# Shaping a nanobody against a hemerythrin-like protein

An aspartate, set on a helix beside a histidine and a hydrophobic patch, marks this site on the hemerythrin-like domain-containing protein of *Azospirillum thermophilum*. Every structure and outcome here is a computed prediction, with no affinity measurement behind it.

Target: MDDKCGVSELDGEHRELLTLHNDLVHALLGRASLDLERAFLDTVHHSAALHFRTEGRLIRRTAYARAGEHLADHRRFLAGVLRLRAQATDGPSLCDAALMLRCWLVEHFQEDRDLLDWLRRQARDCL

Starting nanobody: QVQLQESGGGLVQAGGSLRLSCAASGSVSSNVEMTWYRQAPGKQREWVATMTISGRILYASSVEGRFTLSRDNAKNTVYLQMNSLKPEDTAVYYCNLLQGRDQYWGQGTQVTVSS

This is the structural model for those sequences.
Amino acid sequence: MDDKCGVSELDGEHRELLTLHNDLVHALLGRASLDLERAFLDTVHHSAALHFRTEGRLIRRTAYARAGEHLADHRRFLAGVLRLRAQATDGPSLCDAALMLRCWLVEHFQEDRDLLDWLRRQARDCL
Amino acid sequence: QVQLQESGGGLVQAGGSLRLSCAASGSVSSNVEMTWYRQAPGKQREWVATMTISGRILYASSVEGRFTLSRDNAKNTVYLQMNSLKPEDTAVYYCNLLQGRDQYWGQGTQVTVSS
């Protein structure tokens, strides 16, 4: 796959994060065991870290003007998931974690609109 | 209105293998979460492995690398391949199906691992 500007790759990773969040919420509706829900949070942390590596690579390659701000948001997101994981000890705290994670994903996707628009302009330049 | 039928349990020597099956019948939707739990006598039920509604597979740390979860969508059946069995794996294994808020449980199948 020759996606020189990285937009297709990021769109795919966003879809994967969305499906993972949906899986977590579905398990909560069924009152899944604490261990299973904590495994979901571990998987969210791992998948987000990989996704942020992809964004970081593209940010550096294209000299994205808002790089510092965007990378700081990545660090806050990952630290936040670790805190949610540590606090997830019962049903109410798991519900709080799922809600907070949803809010943070929405915020990240909103921040990414500018990055994706930037990368799309790079794709046109690649033609 | 969903029924789960487990099979494949039995007695096995340590280091051996077993394959459990959980067949779902009835009003099974196309997107369900299927989970194996186990319970040894006098212990709390323990989560083993889950196939999520998107098809992601998650394992408890105690079984990762030894157990493999798979699914035959045409038959609404999940399989738990259990390799390198240890006496600590001895338990009744239960299948659970979640669709929406509705949970269904199988009757359980006994797995006994002798040293």

Numbering is sequential along each chain, with no antibody scheme. Initially, the binder's CDR2 loop surrounds that aspartate, Asp23, while CDR3 meets target His26 and Gly30. Framework residues Tyr37 and Trp47 lie along the target between Ser33 and Ala39.

## Q103H

What does histidine do in place of CDR3's Gln103? The variant ranks far better and becomes the current lead. Both residues hydrogen-bond to the backbone of target Gly30, so the contacts leave the gain unexplained.

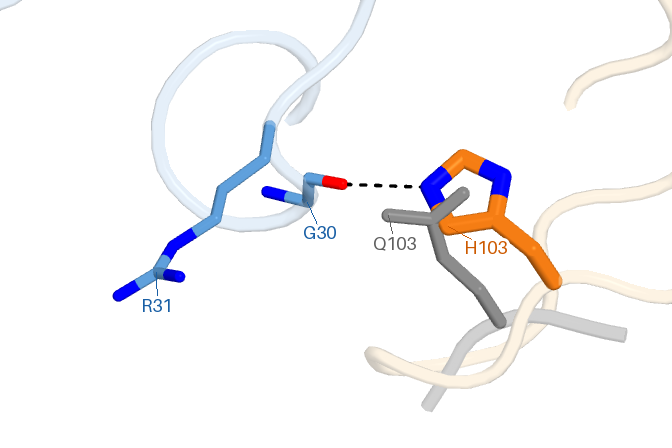
Q103H near target Gly30 and Arg31, with the old side chain gray, the new one orange and target residues blue. Each close-up shows one of several predicted models, with close polar atoms joined by dashes; only those that persist from model to model count as bonds in the text.

## H103N

How does asparagine fare at the same position? It ranks worse, and His103 stays. The bond to target Gly30 persists, suggesting that histidine's shape offers something neither amide does.

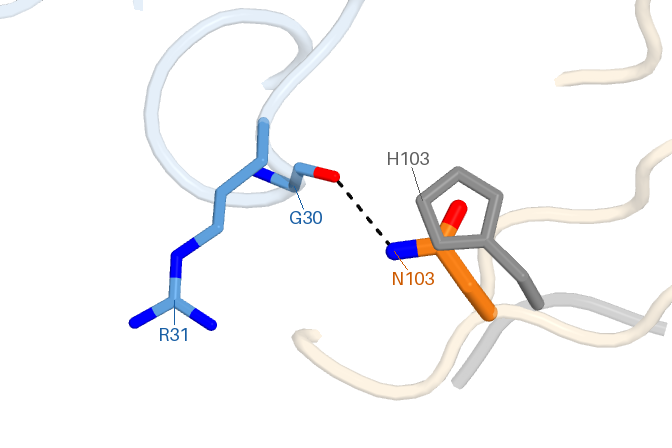
H103N near target Gly30 and Arg31.

## T50D, R56P and R101E

What follows from introducing two acids and a proline? The variant is far less likely to bind, by the model, and has no reliable pose. In the lead, Thr50 touches target Leu36, Arg56 pairs with target Glu16, and Arg101 grazes target Leu29. Added negative charge may suit this acidic site poorly, but no mutation is isolated.

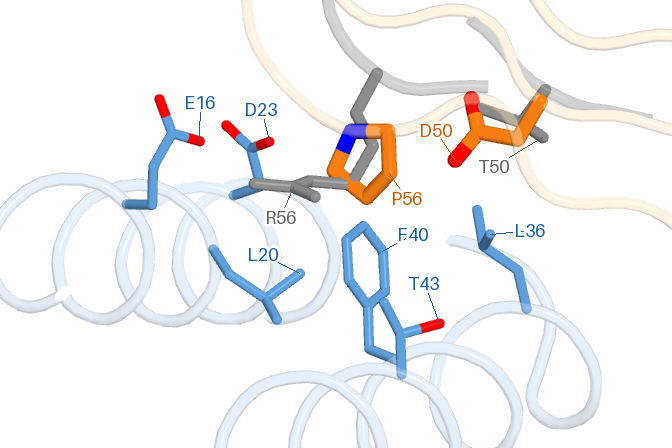
R56P and T50D laid onto the earlier pose, near target Glu16, Asp23 and Leu36.

## R56G

What if Arg56 alone becomes glycine? The ranking is about unchanged, and the lead keeps arginine. The salt bridge to target Glu16 and contact with Leu20 vanish, while binder Leu58 reaches target Ala39. The arginine's contacts seem dispensable here, or compensated.

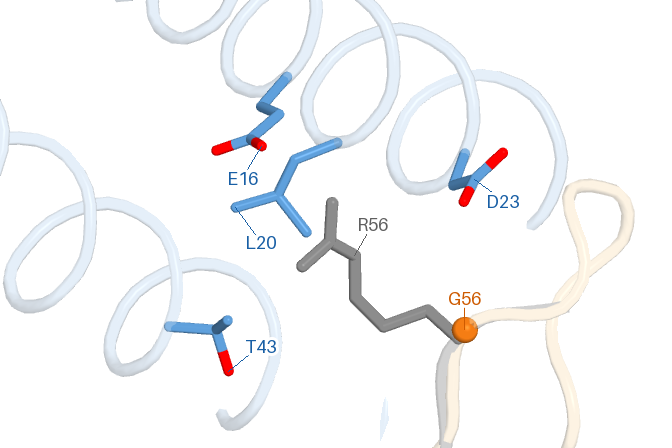
R56G near target Glu16, Leu20 and Asp23.

## R101P

How does CDR3 respond to proline at 101? The modelled interface deteriorates, so Arg101 remains. Only a glancing contact with target Leu29 is lost, so the cost may come from proline constraining the loop.

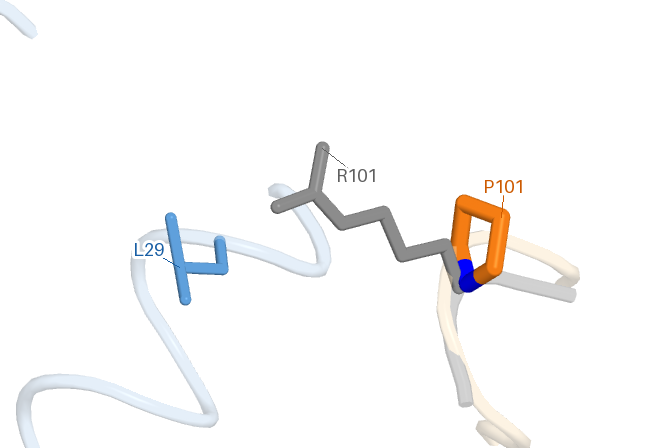
R101P near target Leu29.

## S54R

What happens when CDR2's Ser54 becomes arginine? This variant ranks far worse and is dropped. Serine hydrogen-bonds to target Asp23, whereas with arginine the binder cannot be placed confidently. Size may matter more here than complementary charge.

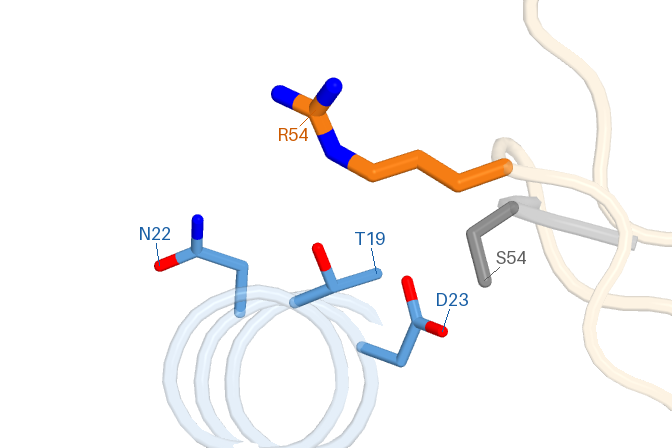
S54R near target Thr19, Asn22 and Asp23.

## I53P

And proline next door, replacing Ile53? The modelled interface improves, giving a new lead. Isoleucine rests against target His26; proline keeps that contact and adds Asp23, while binder Leu58 gains target Ala39. The ring may hold CDR2 in a turn that fits the helix.

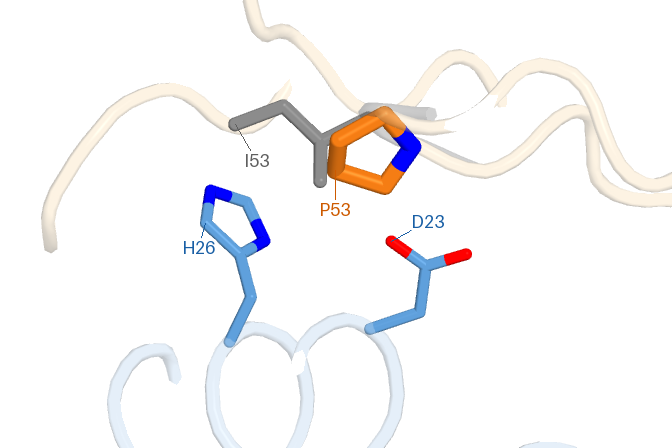
I53P near target Asp23 and His26.

## T52S, I57L and G100A

What do three conservative mutations do together? They rank better, and all are carried forward. Ser52 retains threonine's hydrogen bond to target Asp23 and its packing against Asp23 and Phe40. Position 57 still has no lasting target contact, and Ala100 brushes target His26 but no longer Gly30. Binder Asn31 gains a backbone hydrogen bond to His26, which may help, though no single mutation can be credited.

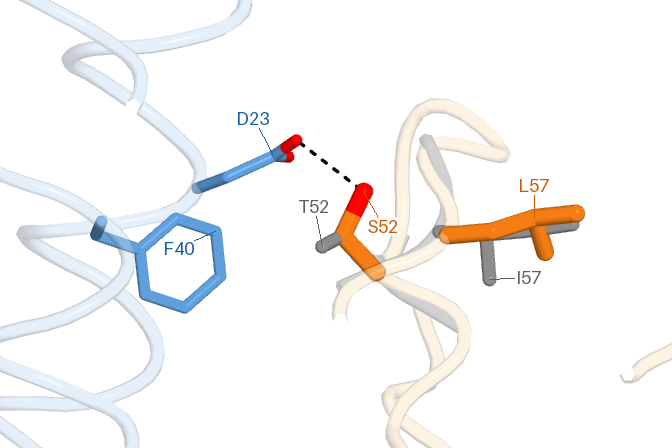
T52S and I57L with target Asp23 and Phe40.

## L98H

How does a polar ring compare with CDR3's Leu98? By the model, binding is less likely, so leucine stays. Histidine hydrogen-bonds to target His26 but gives up packing against Gly30. Binder Glu33 gains contact with His26, while Asn31 loses its bond there and Arg101 leaves target Leu29. The new bonds apparently do not repay those losses.

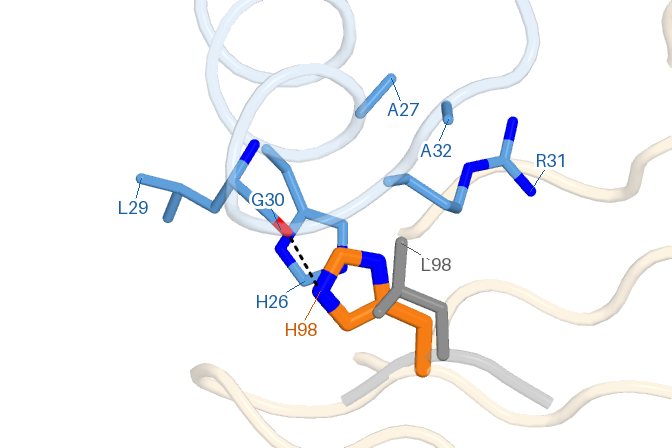
L98H near target His26, Leu29 and Gly30.

## P53I, R56Y and R101S

What if isoleucine returns at 53, with tyrosine at 56 and serine at 101? The variant ranks far worse, with no dependable pose, and the lead stands. By now the lead's Arg56 forms a salt bridge with target Asp23 and hydrogen bonds to Thr19 and the Glu16 backbone. Losing that charge may contribute, as may removing the packing of binder Pro53 and Arg101.

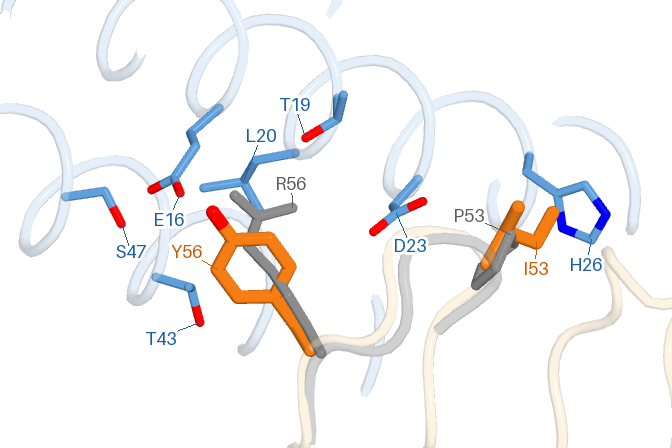
R56Y and P53I laid onto the earlier pose, near target Glu16, Asp23 and His26.

## N31T

Does threonine at CDR1's position 31 change anything? It ranks about the same, and Asn31 is retained. The backbone hydrogen bond to target His26 fades to a light touch, suggesting that this bond contributes little alone.

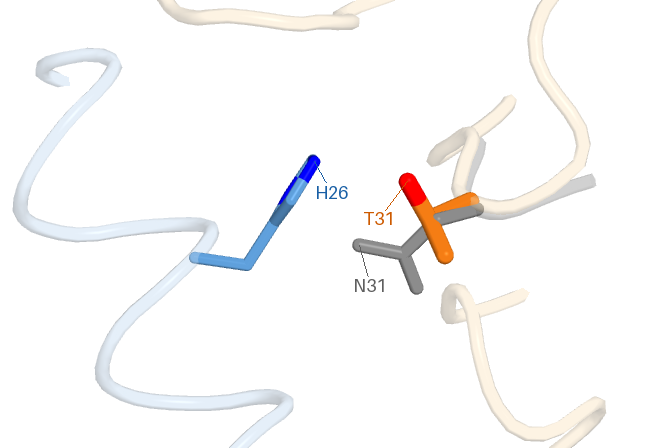
N31T near target His26.

## E33Y, S52R and R101N

What comes of tyrosine at 33, arginine at 52 and asparagine at 101? Predicted binding becomes far less likely, and none is kept. No convincing pose emerges. The lead's Glu33 only skims the target and Arg101 leans on target Leu29, while Ser52 nestles against target Asp23 and Phe40. Crowding there is one plausible cause.

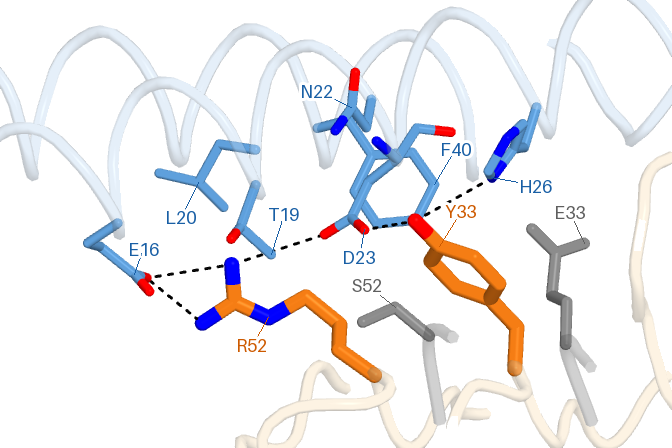
S52R and E33Y near target Asp23, His26 and Phe40.

## S54R in the current lead

How does arginine at 54 fare now that its neighbours have changed? Again it ranks far worse, and serine stays. Arginine forms a salt bridge with target Asp23 and touches His26, but serine's hydrogen bonds disappear and the binder shifts. Binder Glu33 engages target Ser33 and Leu36, which lose their respective contacts with framework Tyr37 and Trp47. Accommodating the long side chain seems to disturb the wider fit.

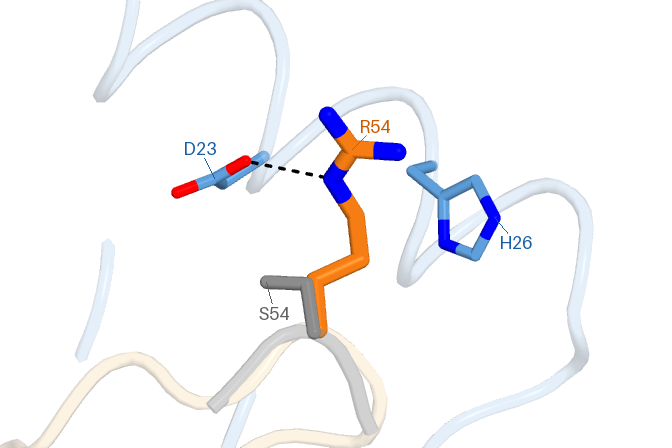
S54R near target Asp23 and His26, with the old binder laid onto the new pose.

## S52K, P53Y and L98E

What about lysine at 52, tyrosine at 53 and glutamate at 98? The combination ranks far worse and is set aside, its pose uncertain. It enlarges two compact residues beside target Asp23 and puts a charge where leucine meets target His26 and Gly30. Any of these could be responsible.

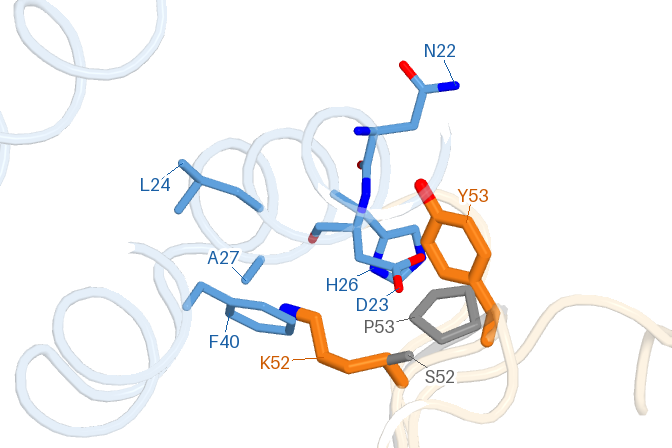
P53Y and S52K laid onto the earlier pose, near target Asp23, His26 and Phe40.

## S52D, P53V and R56W

How does CDR2 take aspartate, valine and tryptophan together? The model makes binding far less likely, leaving the lead unchanged. All three original residues contact target Asp23, and the variant has no trustworthy pose. Placing an acid beside Asp23 while removing its positive partner may create repulsion.

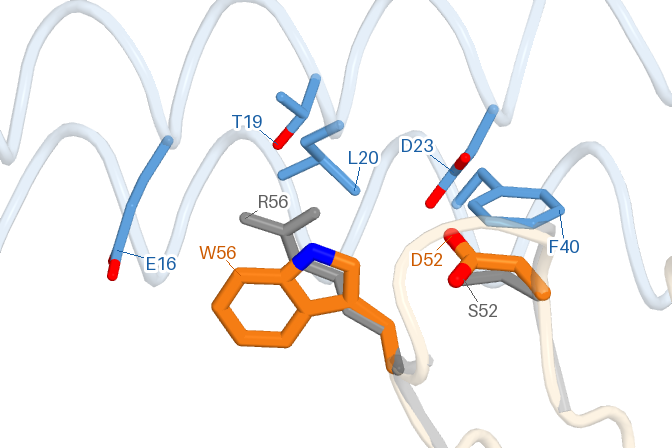
R56W and S52D laid onto the earlier pose, near target Glu16, Asp23 and Phe40.

## T50I, L58M and L98T

What results from exchanging three uncharged side chains for others? The modelled interface deteriorates sharply, and the lead holds. Ile50 still meets target Leu36, and Met58 still covers target Leu36, Ala39 and Phe40, but Thr98 loses leucine's hold on target His26 and Gly30. The pose shifts, trading framework contacts for binder Glu33 contacts as with S54R. The shorter residue at 98 is a suspect, though untested alone.

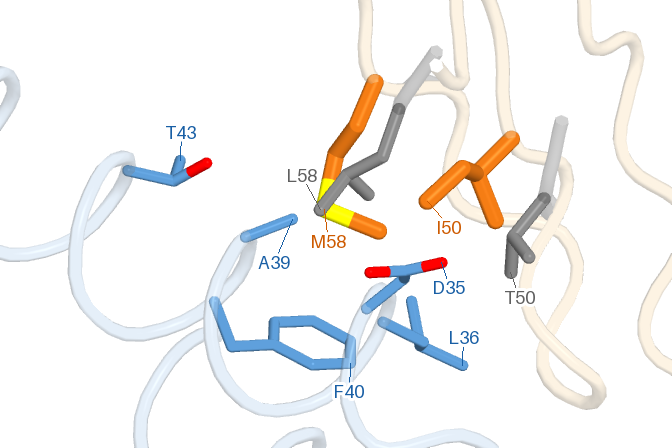
L58M and T50I near target Leu36, Ala39 and Phe40.

## R56D, R101G and H103N

Where do aspartate at 56, glycine at 101 and asparagine at 103 leave the design? It ranks far worse, lacks a reliable pose and is dropped. H103N was already unfavorable alone. Beyond that, Asp56 may repel target Glu16 and Asp23, and glycine has no side chain to lay against target Leu29.

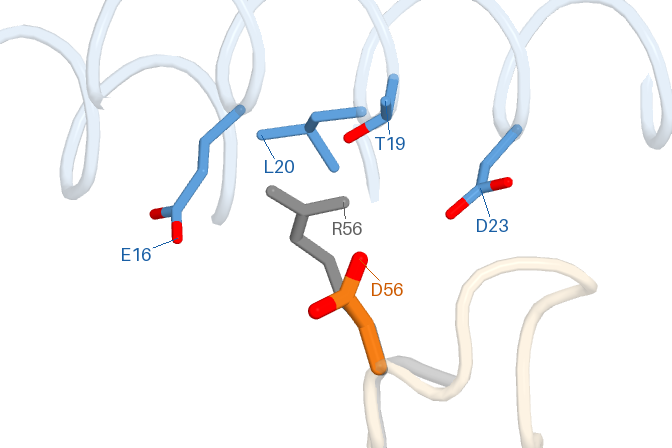
R56D laid onto the earlier pose, near target Glu16, Thr19 and Asp23.

## What this target wants

The best design carries T52S, I53P, I57L, G100A and Q103H. It ranks far better than the start, and its interface is confidently predicted.

Final nanobody: QVQLQESGGGLVQAGGSLRLSCAASGSVSSNVEMTWYRQAPGKQREWVATMSPSGRLLYASSVEGRFTLSRDNAKNTVYLQMNSLKPEDTAVYYCNLLQARDHYWGQGTQVTVSS

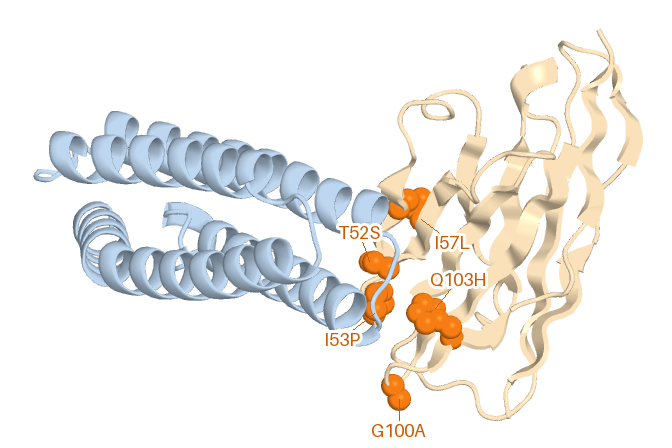
The final complex, with the target pale blue, the binder pale orange and mutated side chains as orange spheres.

The predictions favor a compact CDR2 around target Asp23, with small hydrogen-bonding side chains at 52 and 54 and proline between them. Binder Arg56 adds a complementary charge, although glycine did about as well in an earlier lead.

They also favor retaining the packing on either side. Binder Trp47, Thr50 and Leu58 cover the hydrophobic patch of target Leu36, Ala39 and Phe40, with binder Tyr37 against target Ser33. In CDR3, the preferred residues are leucine at 98 against target His26 and Gly30, arginine at 101 beside target Leu29, and histidine at 103 facing the Gly30 backbone.

The predictions disfavor arginine at 54, histidine at 98, proline at 101 and amides at 103. With less certainty, because those mutations came in combinations, they also argue against bulky residues at 52 and added acids in CDR2.